Designing an antibody against a DUF6415 family protein

The target is a DUF6415 family natural product biosynthesis protein from Streptomyces lydicus.

Target sequence: MDDKMARRGSYNADRMHAIVKAGENLIATTPFPPPRELEQYIRLLDRCLHILCSSAEERWGTLRKHSPEQLAFRRAIDYSRSAQAAGPGTGFVSATAYARGLWWAMKTLVDLAQ

Starting antibody Fv, numbered sequentially along each chain: VH: EVKLLESGPGLVQPSQTLSLTCTVSGFSLTSYEVSWVRQPPGKGLEWIAAINTAGGSDYNSALKSRLSINRDTSKSQVFLKMNSLQTEDTAIYFCTRETVSNPLDYWGPGTMVTVSS VL: DIQMTQSPPSLSASLGDKVTITCQASQDILFYVAWYQQKPGKAPRQLIRYASILQLGTPSRFSGSGSGRDFSFSISNVASEDIASYYCLQYDGPDTFGAGTKLEIK

Modelled complex:
């Protein structure tokens, strides 16, 4: 029971880290990512951010009020919402910039969840 | 409908302990933070204490040694105690709620506390 | 603690005027400012959060702007129902309010 629950928790964290790692290769090291791969990655990031923001909002309420950690969670949630609202625009350059914003938002939320 | 309502003693003497209650409805104390804010007559607003969704507390640093905040989630009530009252503690005391995206969005009507001999 | 310096302490305006109130934070607080209206004998009412986002039910003649350390709150087309005190709040640390601005209509 306990091993199974620990593995499921670790699996979820490992998956989120793997998605962040994939963005380093796709976005940071490739100036012109393939359009279909970029589009698929954007959709994945958007879905992950929805889940991570919901979890972070619950966590925020349980943290000591005005602690550095509580403030960091609010900033990360607000960054994610702003990044998601920006949208991909009408070209590959703007879509790539949008993906980078989403990636940073996800990386920040994943790092805080540790 | 979200509501918060303060109740308290009205008149208290210096050196005594203030006990205030905030009764809430339309939301759960396990989902929203509640804060206390006070306002001396003719003066501005001062945040004094909060309780988070897990029951953890925080206090204004200037007042921390005299304050205690607790709750009873089953009664939808938040309690504030302030020891060693002085005349400078005379104020309207408000309770208000907060979420990550919306600070102090709903307020009670406030309860006047007068500290006088 | 983060201090909020609000000015002016009072304003006198004619109906239809545009008025502006400012708050300056003692450090960079990004956009974590809210604005409150308090009518005499009443609890404060939140008008704006995130420096510029109007709360549901806030008339569009109210606006807010700013980021970092400098924030402004404006009322266009001032009406008699706007007679109140106005407060900024920073919430990027322990909550602190500006000293308030009393608006009167002449």
């Amino acid at each position: 029971m306990d091993d199974k629950m620990a593995r499921r928790g670790s699996y979820n964290a490992d998956r989120m880290h793997a998605i962040v790692k994939a963005g380093e290769n796709l976005i940071a090291t490739t100036p012109f990512p393939p359009p279909r791969e970029l589009e698929q990655y954007i959709r994945l990031l958007d879905r992950c951010l929805h889940i991570l923001c919901s979890s972070a909002e619950e966590r925020w309420g349980t943290l000591r009020k005005h602690s550095p950690e509580q403030l960091a969670f609010r900033r990360a949630i607000d960054y994610s919402r702003s990044a998601q609202a920006a949208g991909p625009g009408t070209g590959f350059v703007s879509a790539t910039a949008y993906a980078r914003g989403l990636w940073w938002a996800m990386k920040t939320l994943v790092d805080l969840a540790q | 409908e979200v509501k918060l309502l303060e109740s308290g003693p009205g008149l208290v003497q210096p050196s005594q302990t203030l006990s205030l209650t905030c009764t809430v409805s339309g939301f759960s104390l396990t989902s929203y933070e509640v804060s206390w804010v006070r306002q001396p007559p003719g003066k501005g607003l001062e945040w004094i204490a909060a309780i988070n969704t897990a029951g953890g507390s925080d206090y204004n640093s200037a007042l921390k040694s005299r304050l205690s905040i607790n709750r009873d989630t089953s009664k939808s009530q938040v309690f504030l105690k302030m020891n060693s009252l002085q005349t400078e503690d005379t104020a309207i005391y408000f309770c208000t709620r907060e979420t990550v995206s919306n600070p102090l969005d709903y307020w009670g009507p406030g309860t006047m506390v007068t500290v006088s001999s | 603690d983060i201090q909020m310096t609000q000015s002016p302490p009072s304003l006198s305006a004619s109906l239809g005027d545009k008025v502006t109130i400012t708050c300056q934070a003692s450090q960079d607080i990004l956009f974590y400012v809210a604005w409150y209206q308090q009518k005499p004998g009443k609890a404060p009412r939140q008008l704006i959060r995130y420096a510029s986002i109007l709360q549901l039910g806030t008339p569009s003649r109210f606006s807010g702007s700013g980021s970092g350390r400098d924030f402004s709150f404006s009322i266009s087309n001032v009406a008699s129902e706007d007679i109140a005190s106005y407060y900024c709040l920073q919430y990027d640390g322990p909550d602190t309010f500006g000293a308030g601005t009393k608006l009167e209509i002449k």

All structures and changes in binding described here come from computation, not measurement.

1. The first candidate is light-chain Y91M, in CDR-L3. The tyrosine rests against target R74 and hydrogen-bonds to it through the backbone. Computed binding goes down. Methionine keeps the backbone bond but loses the side-chain contact, suggesting that a flat ring suits this arginine better than a flexible chain.

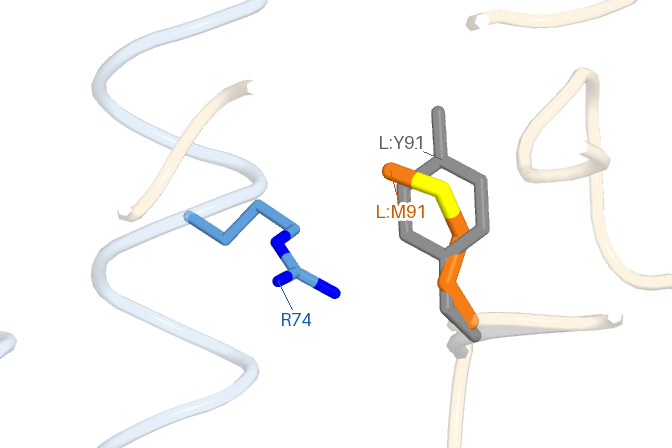
Light-chain Y91M beside target R74, with the old side chain gray, the new one orange and target residues blue. Here and below, any dashes link polar atoms that lie close in one sampled model; some don't hold up in repeat predictions, and the text doesn't count them.

2. Heavy-chain E98D is paired with light-chain G93H. E98, in CDR-H3, touches target W60 and forms salt bridges with K65 and R74, while the glycine's backbone bonds to target H66. The modelled interface deteriorates. Aspartate reaches only K65, and histidine merely grazes H66 and L71, without the backbone bond. Either loss could be responsible.

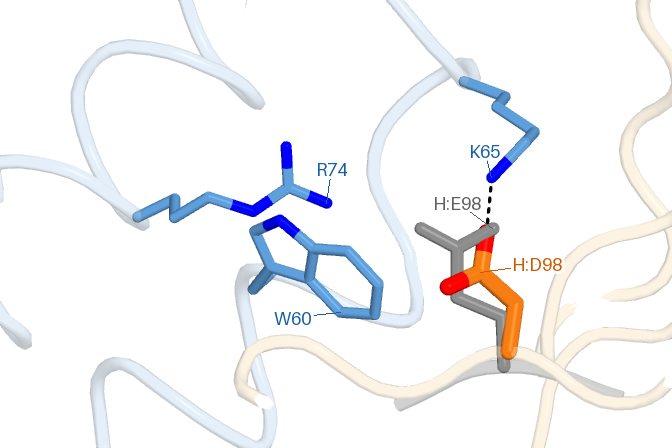
Heavy-chain E98D with target W60, K65 and R74.

3. This candidate combines heavy-chain N52Y with light-chain Y91Q. N52, in CDR-H2, lies against target G61 and T62 and hydrogen-bonds to the backbone of T62 and L63; Y91 sits on target R74. The pair is far inferior by the score. No reliable binding arrangement emerges, so contacts cannot show which replacement does the damage.

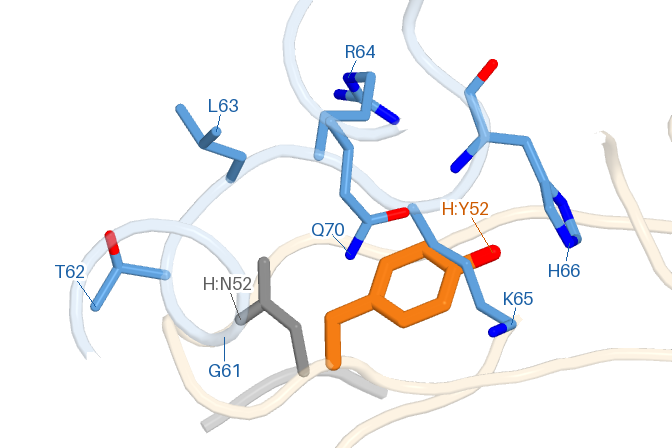
Heavy-chain N52Y laid onto the earlier design's pose, near target residues G61 through H66 and Q70.

4. Heavy-chain D58E lengthens a CDR-H2 acid that touches target K65 and hydrogen-bonds to H66. Computed binding goes up, and this becomes the working design. Glutamate stays against K65 but gives up the H66 bond, so the contacts do not explain the gain. A longer acid may simply sit more comfortably beside this positively charged loop.

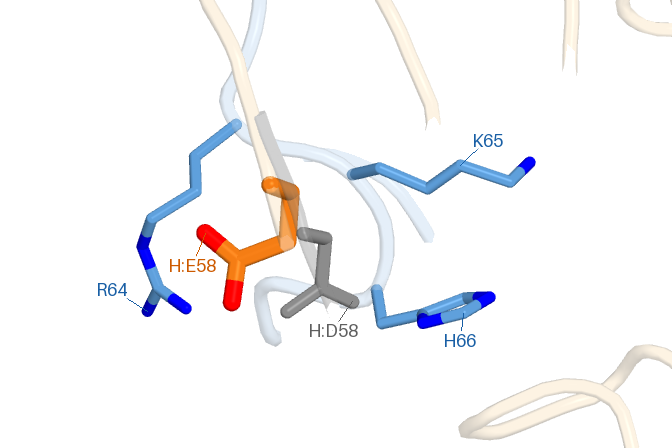
Heavy-chain D58E with target R64, K65 and H66.

5. Heavy-chain N52S shortens the residue that bonds to the backbone of target T62 and L63. The modelled interface deteriorates. Serine only brushes G61, T62 and L63, and the hydrogen bonds disappear. Asparagine's amide probably has the reach and geometry that this stretch of backbone needs.

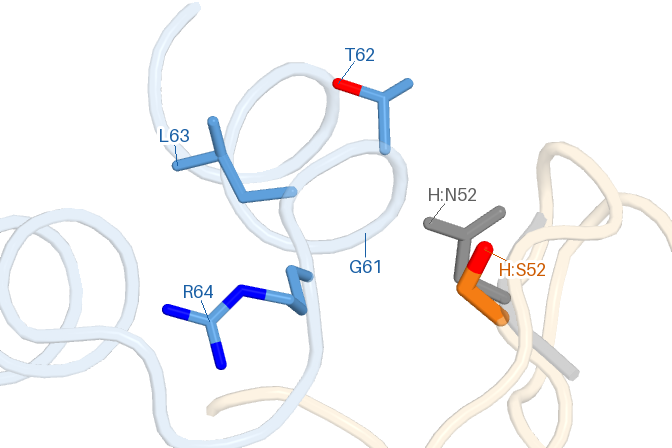
Heavy-chain N52S with target G61, T62, L63 and R64.

6. Next door, heavy-chain T53S removes a methyl group. The threonine nestles against target G61 and bonds to its backbone through both main chain and side chain. This candidate is inferior by the score. Serine keeps the bonds but loses the close fit, despite a new salt bridge from light-chain D95 to target K65. The methyl likely helps cover the surface that glycine leaves exposed.

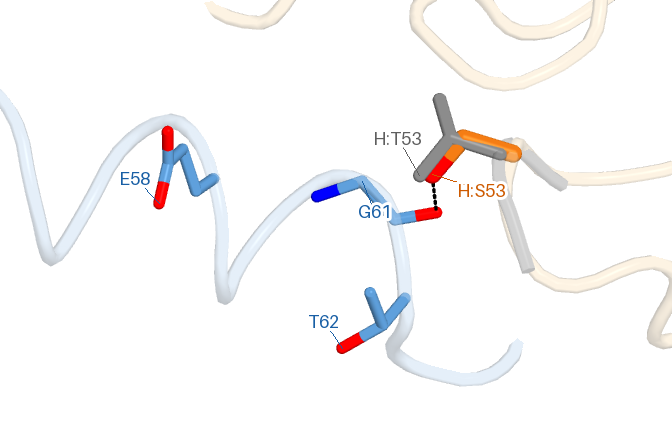
Heavy-chain T53S with the target's E58, G61 and T62.

7. Light-chain Y91Q/P94Q changes the ring on target R74 and a proline that touches target H66. Computed binding falls. Q94 still meets H66, and light-chain D95 gains a hydrogen bond there, but Q91 hardly reaches L71 or R74. Heavy-chain E98 also loses its salt bridge to R74. A looser hold on that arginine is a plausible cause, though the replacements are not separated.

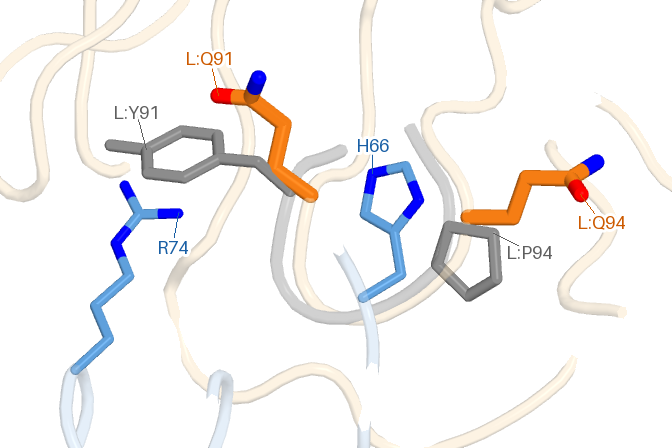
Light-chain Y91Q/P94Q with target H66 and R74.

8. Light-chain L30Y puts a ring in CDR-L1, where leucine leans on target R75. The modelled interface holds steady, and the working design keeps leucine. Tyrosine makes the same contact, so the extra bulk and hydroxyl appear to offer nothing here.

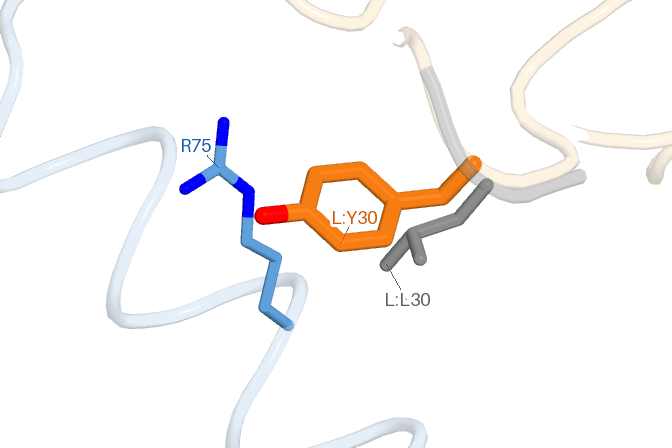
Light-chain L30Y with target R75.

9. Heavy-chain S35R/N52G enlarges a CDR-H1 serine that just skims target K65 and removes the amide bonded to target T62 and L63. Computed binding drops sharply. The complex has no dependable predicted arrangement. Arginine might crowd or repel K65, and glycine cannot supply the side-chain bonds, but neither explanation can be confirmed.

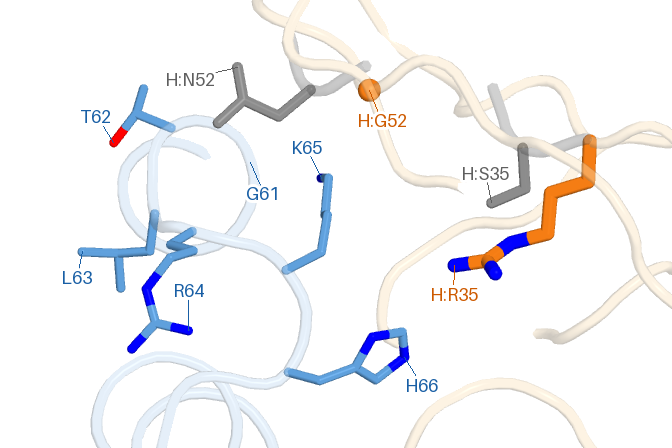
Heavy-chain S35R/N52G with target residues G61 through H66.

10. Light-chain P94V replaces the proline against target H66. The candidate is superior by the score and becomes the working design, alongside heavy-chain D58E. Valine touches the same histidine, so the contacts give no clear reason. It may fit the ring better or allow CDR-L3 to relax.

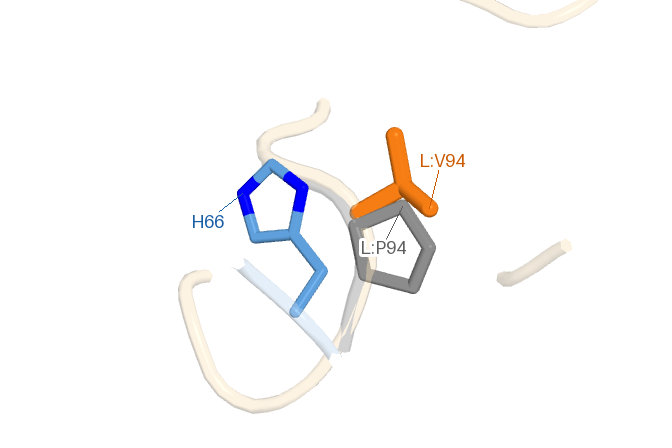
Light-chain P94V with target H66.

11. Heavy-chain E58D is combined with light-chain V94H. In the current working model, E58 lies along target R64 and K65 and forms a salt bridge with R64, while V94 touches target H66. The modelled interface deteriorates badly. Yet aspartate keeps the bridge and bonds to H66, which the new histidine also touches. These contacts do not account for so large a drop, although both replacements remove residues that helped earlier.

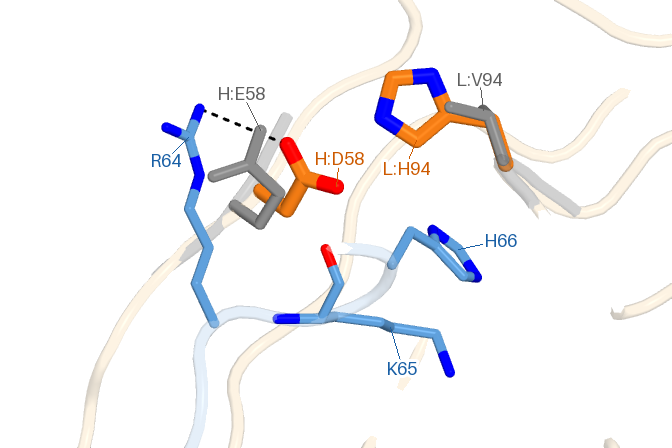
Heavy-chain E58D and light-chain V94H with target R64, K65 and H66.

12. Light-chain Y50F removes the hydroxyl from a CDR-L2 tyrosine that touches and hydrogen-bonds to target D78. Computed binding goes down. The ring stays in contact and heavy-chain V100 picks up target I77, but the hydrogen bond is gone. The aspartate seems to want a donor beside it.

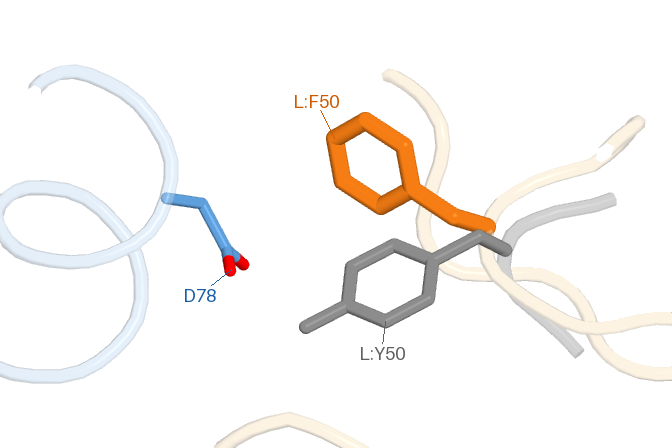
Light-chain Y50F with target D78.

13. Heavy-chain T53Y puts a large ring in place of the threonine that hugs and bonds to target G61. It is inferior by the score. Tyrosine touches W60 and G61 and keeps the main-chain bond, and light-chain D95 gains a bridge to target K65, but the side-chain bond to G61 is lost. Taken with the serine result, this suggests that threonine's hydroxyl and methyl both matter.

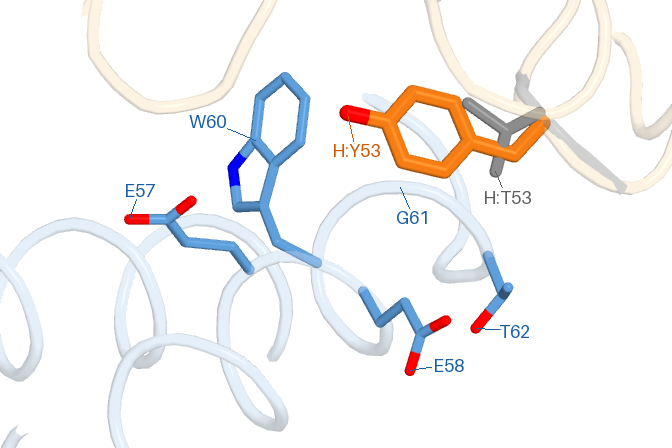
Heavy-chain T53Y with the target's E57, E58, W60, G61 and T62.

14. The next candidate is heavy-chain E33L/L104F. E33, in CDR-H1, touches target W60, forms a salt bridge with K65 and hydrogen-bonds to Q70; L104, in CDR-H3, has no lasting target contact. The modelled interface improves, and both replacements join the working design. Leucine lies against W60, G61 and K65, while F104 stays off the target. Heavy-chain N52 loses its contact with G61, but light-chain D95 gains a bridge to K65 and a hydrogen bond to H66. Leucine may supply a better nonpolar surface while D95 takes over the charge pairing, or phenylalanine may steady its loop. Neither is tested alone.

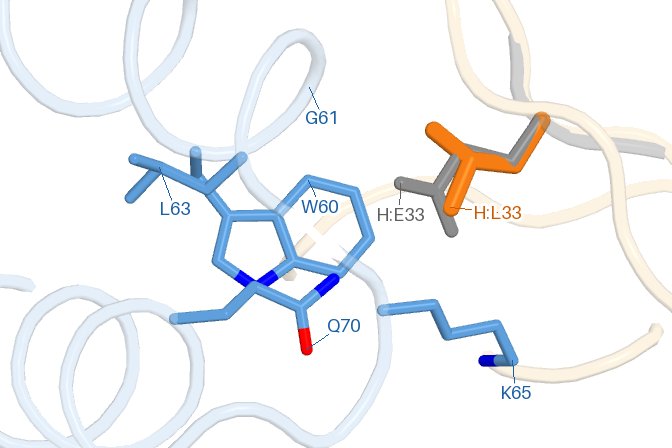
Heavy-chain E33L with target W60, G61, L63, K65 and Q70.

15. Heavy-chain E98W and light-chain V94Q replace the acid bridging target K65 and R74 and the valine against H66. Computed binding falls steeply. Tryptophan touches W60 and K65 but cannot form the bridges, while glutamine still meets H66. Heavy-chain W47 loses contact with K65, heavy-chain V100 its backbone bond to R74, and light-chain D95 its snug fit with H66. Losing the charge between the basic residues is a likely contributor, though glutamine may share the blame.

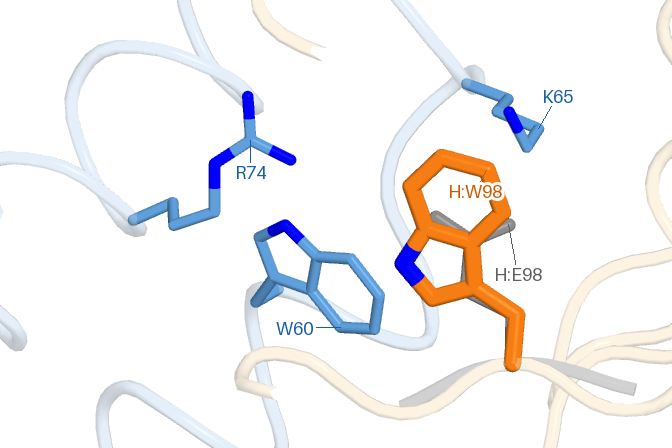
Heavy-chain E98W with target W60, K65 and R74.

16. Heavy-chain S101H enlarges a CDR-H3 serine that only grazes target R81. Computed binding is essentially unchanged, so serine stays. Histidine touches and hydrogen-bonds to target E57 and R81, but heavy-chain V100 loses its backbone bond to R74. The gains and the loss may cancel.

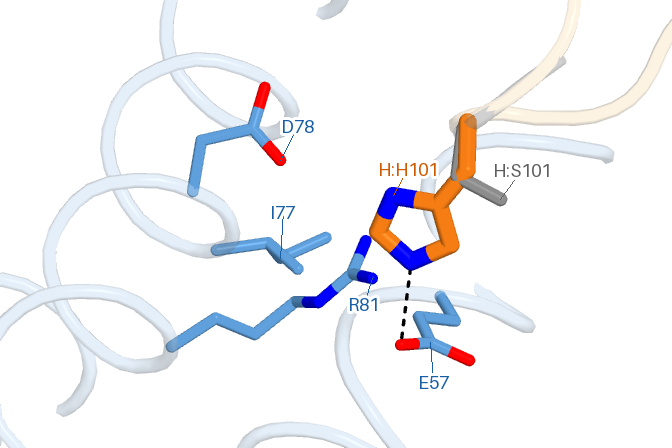
Heavy-chain S101H with target E57, I77, D78 and R81.

17. Heavy-chain E58L removes the charge from the residue that lies along target R64 and K65 and bridges to R64. The modelled interface deteriorates greatly. Leucine touches K65 and H66 but leaves R64, and a regained backbone bond from light-chain G93 to H66 does not compensate. A nonpolar side chain seems poorly matched to this basic patch.

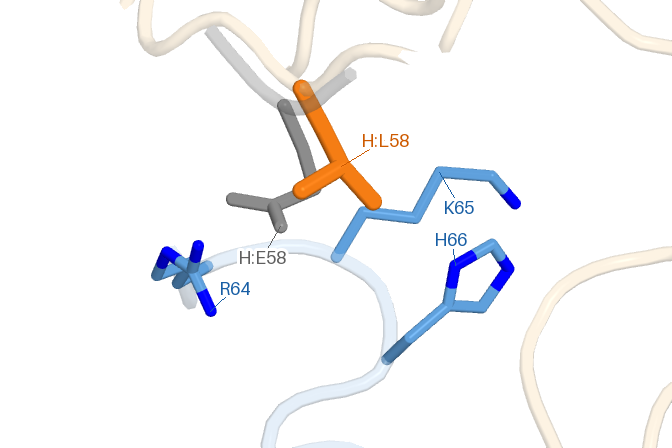
Heavy-chain E58L with target R64, K65 and H66.

18. Heavy-chain E58Y offers a ring in place of the same glutamate beside target R64 and K65. This candidate is inferior by the score. Tyrosine touches both residues but forms no salt bridge. Heavy-chain V100 gains target I77, while heavy-chain L33 loses K65 and light-chain D95 loosens its hold on H66. Keeping contact with R64 may explain why tyrosine costs less than leucine, but glutamate offers both reach and charge.

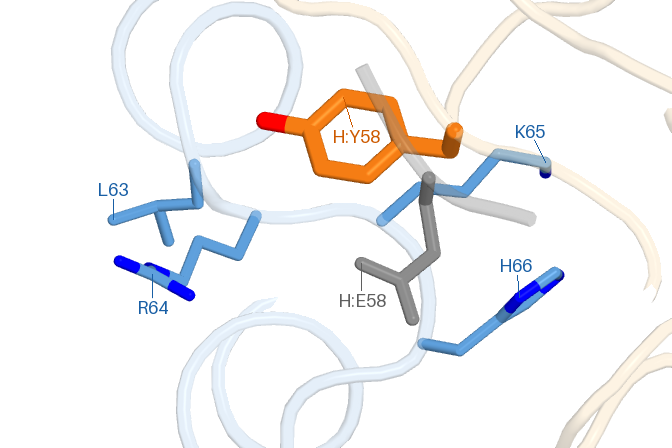
Heavy-chain E58Y with target L63, R64, K65 and H66.

The best design is candidate 14, carrying heavy-chain E33L/D58E/L104F and light-chain P94V. Its computed binding is far better than the starting antibody's, and its interface is predicted with confidence.

Final sequence: VH: EVKLLESGPGLVQPSQTLSLTCTVSGFSLTSYLVSWVRQPPGKGLEWIAAINTAGGSEYNSALKSRLSINRDTSKSQVFLKMNSLQTEDTAIYFCTRETVSNPFDYWGPGTMVTVSS VL: DIQMTQSPPSLSASLGDKVTITCQASQDILFYVAWYQQKPGKAPRQLIRYASILQLGTPSRFSGSGSGRDFSFSISNVASEDIASYYCLQYDGVDTFGAGTKLEIK

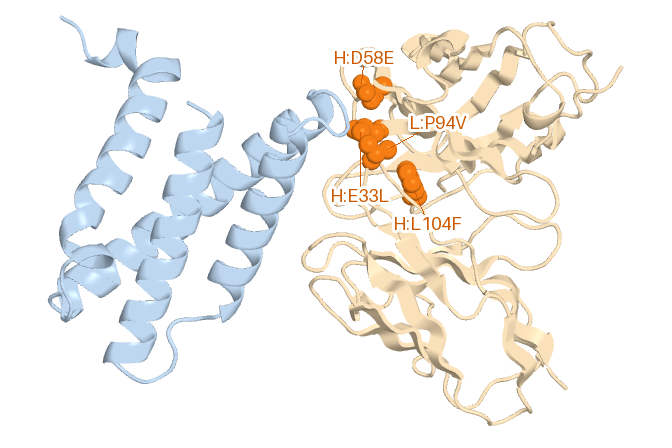
The final complex, with the target pale blue, the antibody pale orange and side chains that differ from the start as orange spheres.

For this target, the predictions favor well-placed acids facing its basic residues: heavy-chain E58 at R64, heavy-chain E98 between K65 and R74, and light-chain D95 and D92 at K65 and R75. The target backbone from G61 to L63 suits heavy-chain N52 and T53, whose compact polar side chains bond to it directly. On the helix, the models favor light-chain Y91 against target R74 and the hydroxyl of light-chain Y50 at D78. Light-chain Y32 and heavy-chain V100 also engage this face, though neither is varied.

Modest nonpolar side chains suit the remaining spots: light-chain V94 at target H66, and heavy-chain L33 at W60, supported only in combination with heavy-chain F104. The predictions argue against uncharged residues at heavy-chain 58, against shrinking heavy-chain 52, against serine or tyrosine at heavy-chain 53, and against removing the ring at light-chain 91 or the hydroxyl at light-chain 50. Changing heavy-chain E98 also looks risky, though it is only tried in pairs. Extra bulk at light-chain 30 or heavy-chain 101 brings no predicted benefit.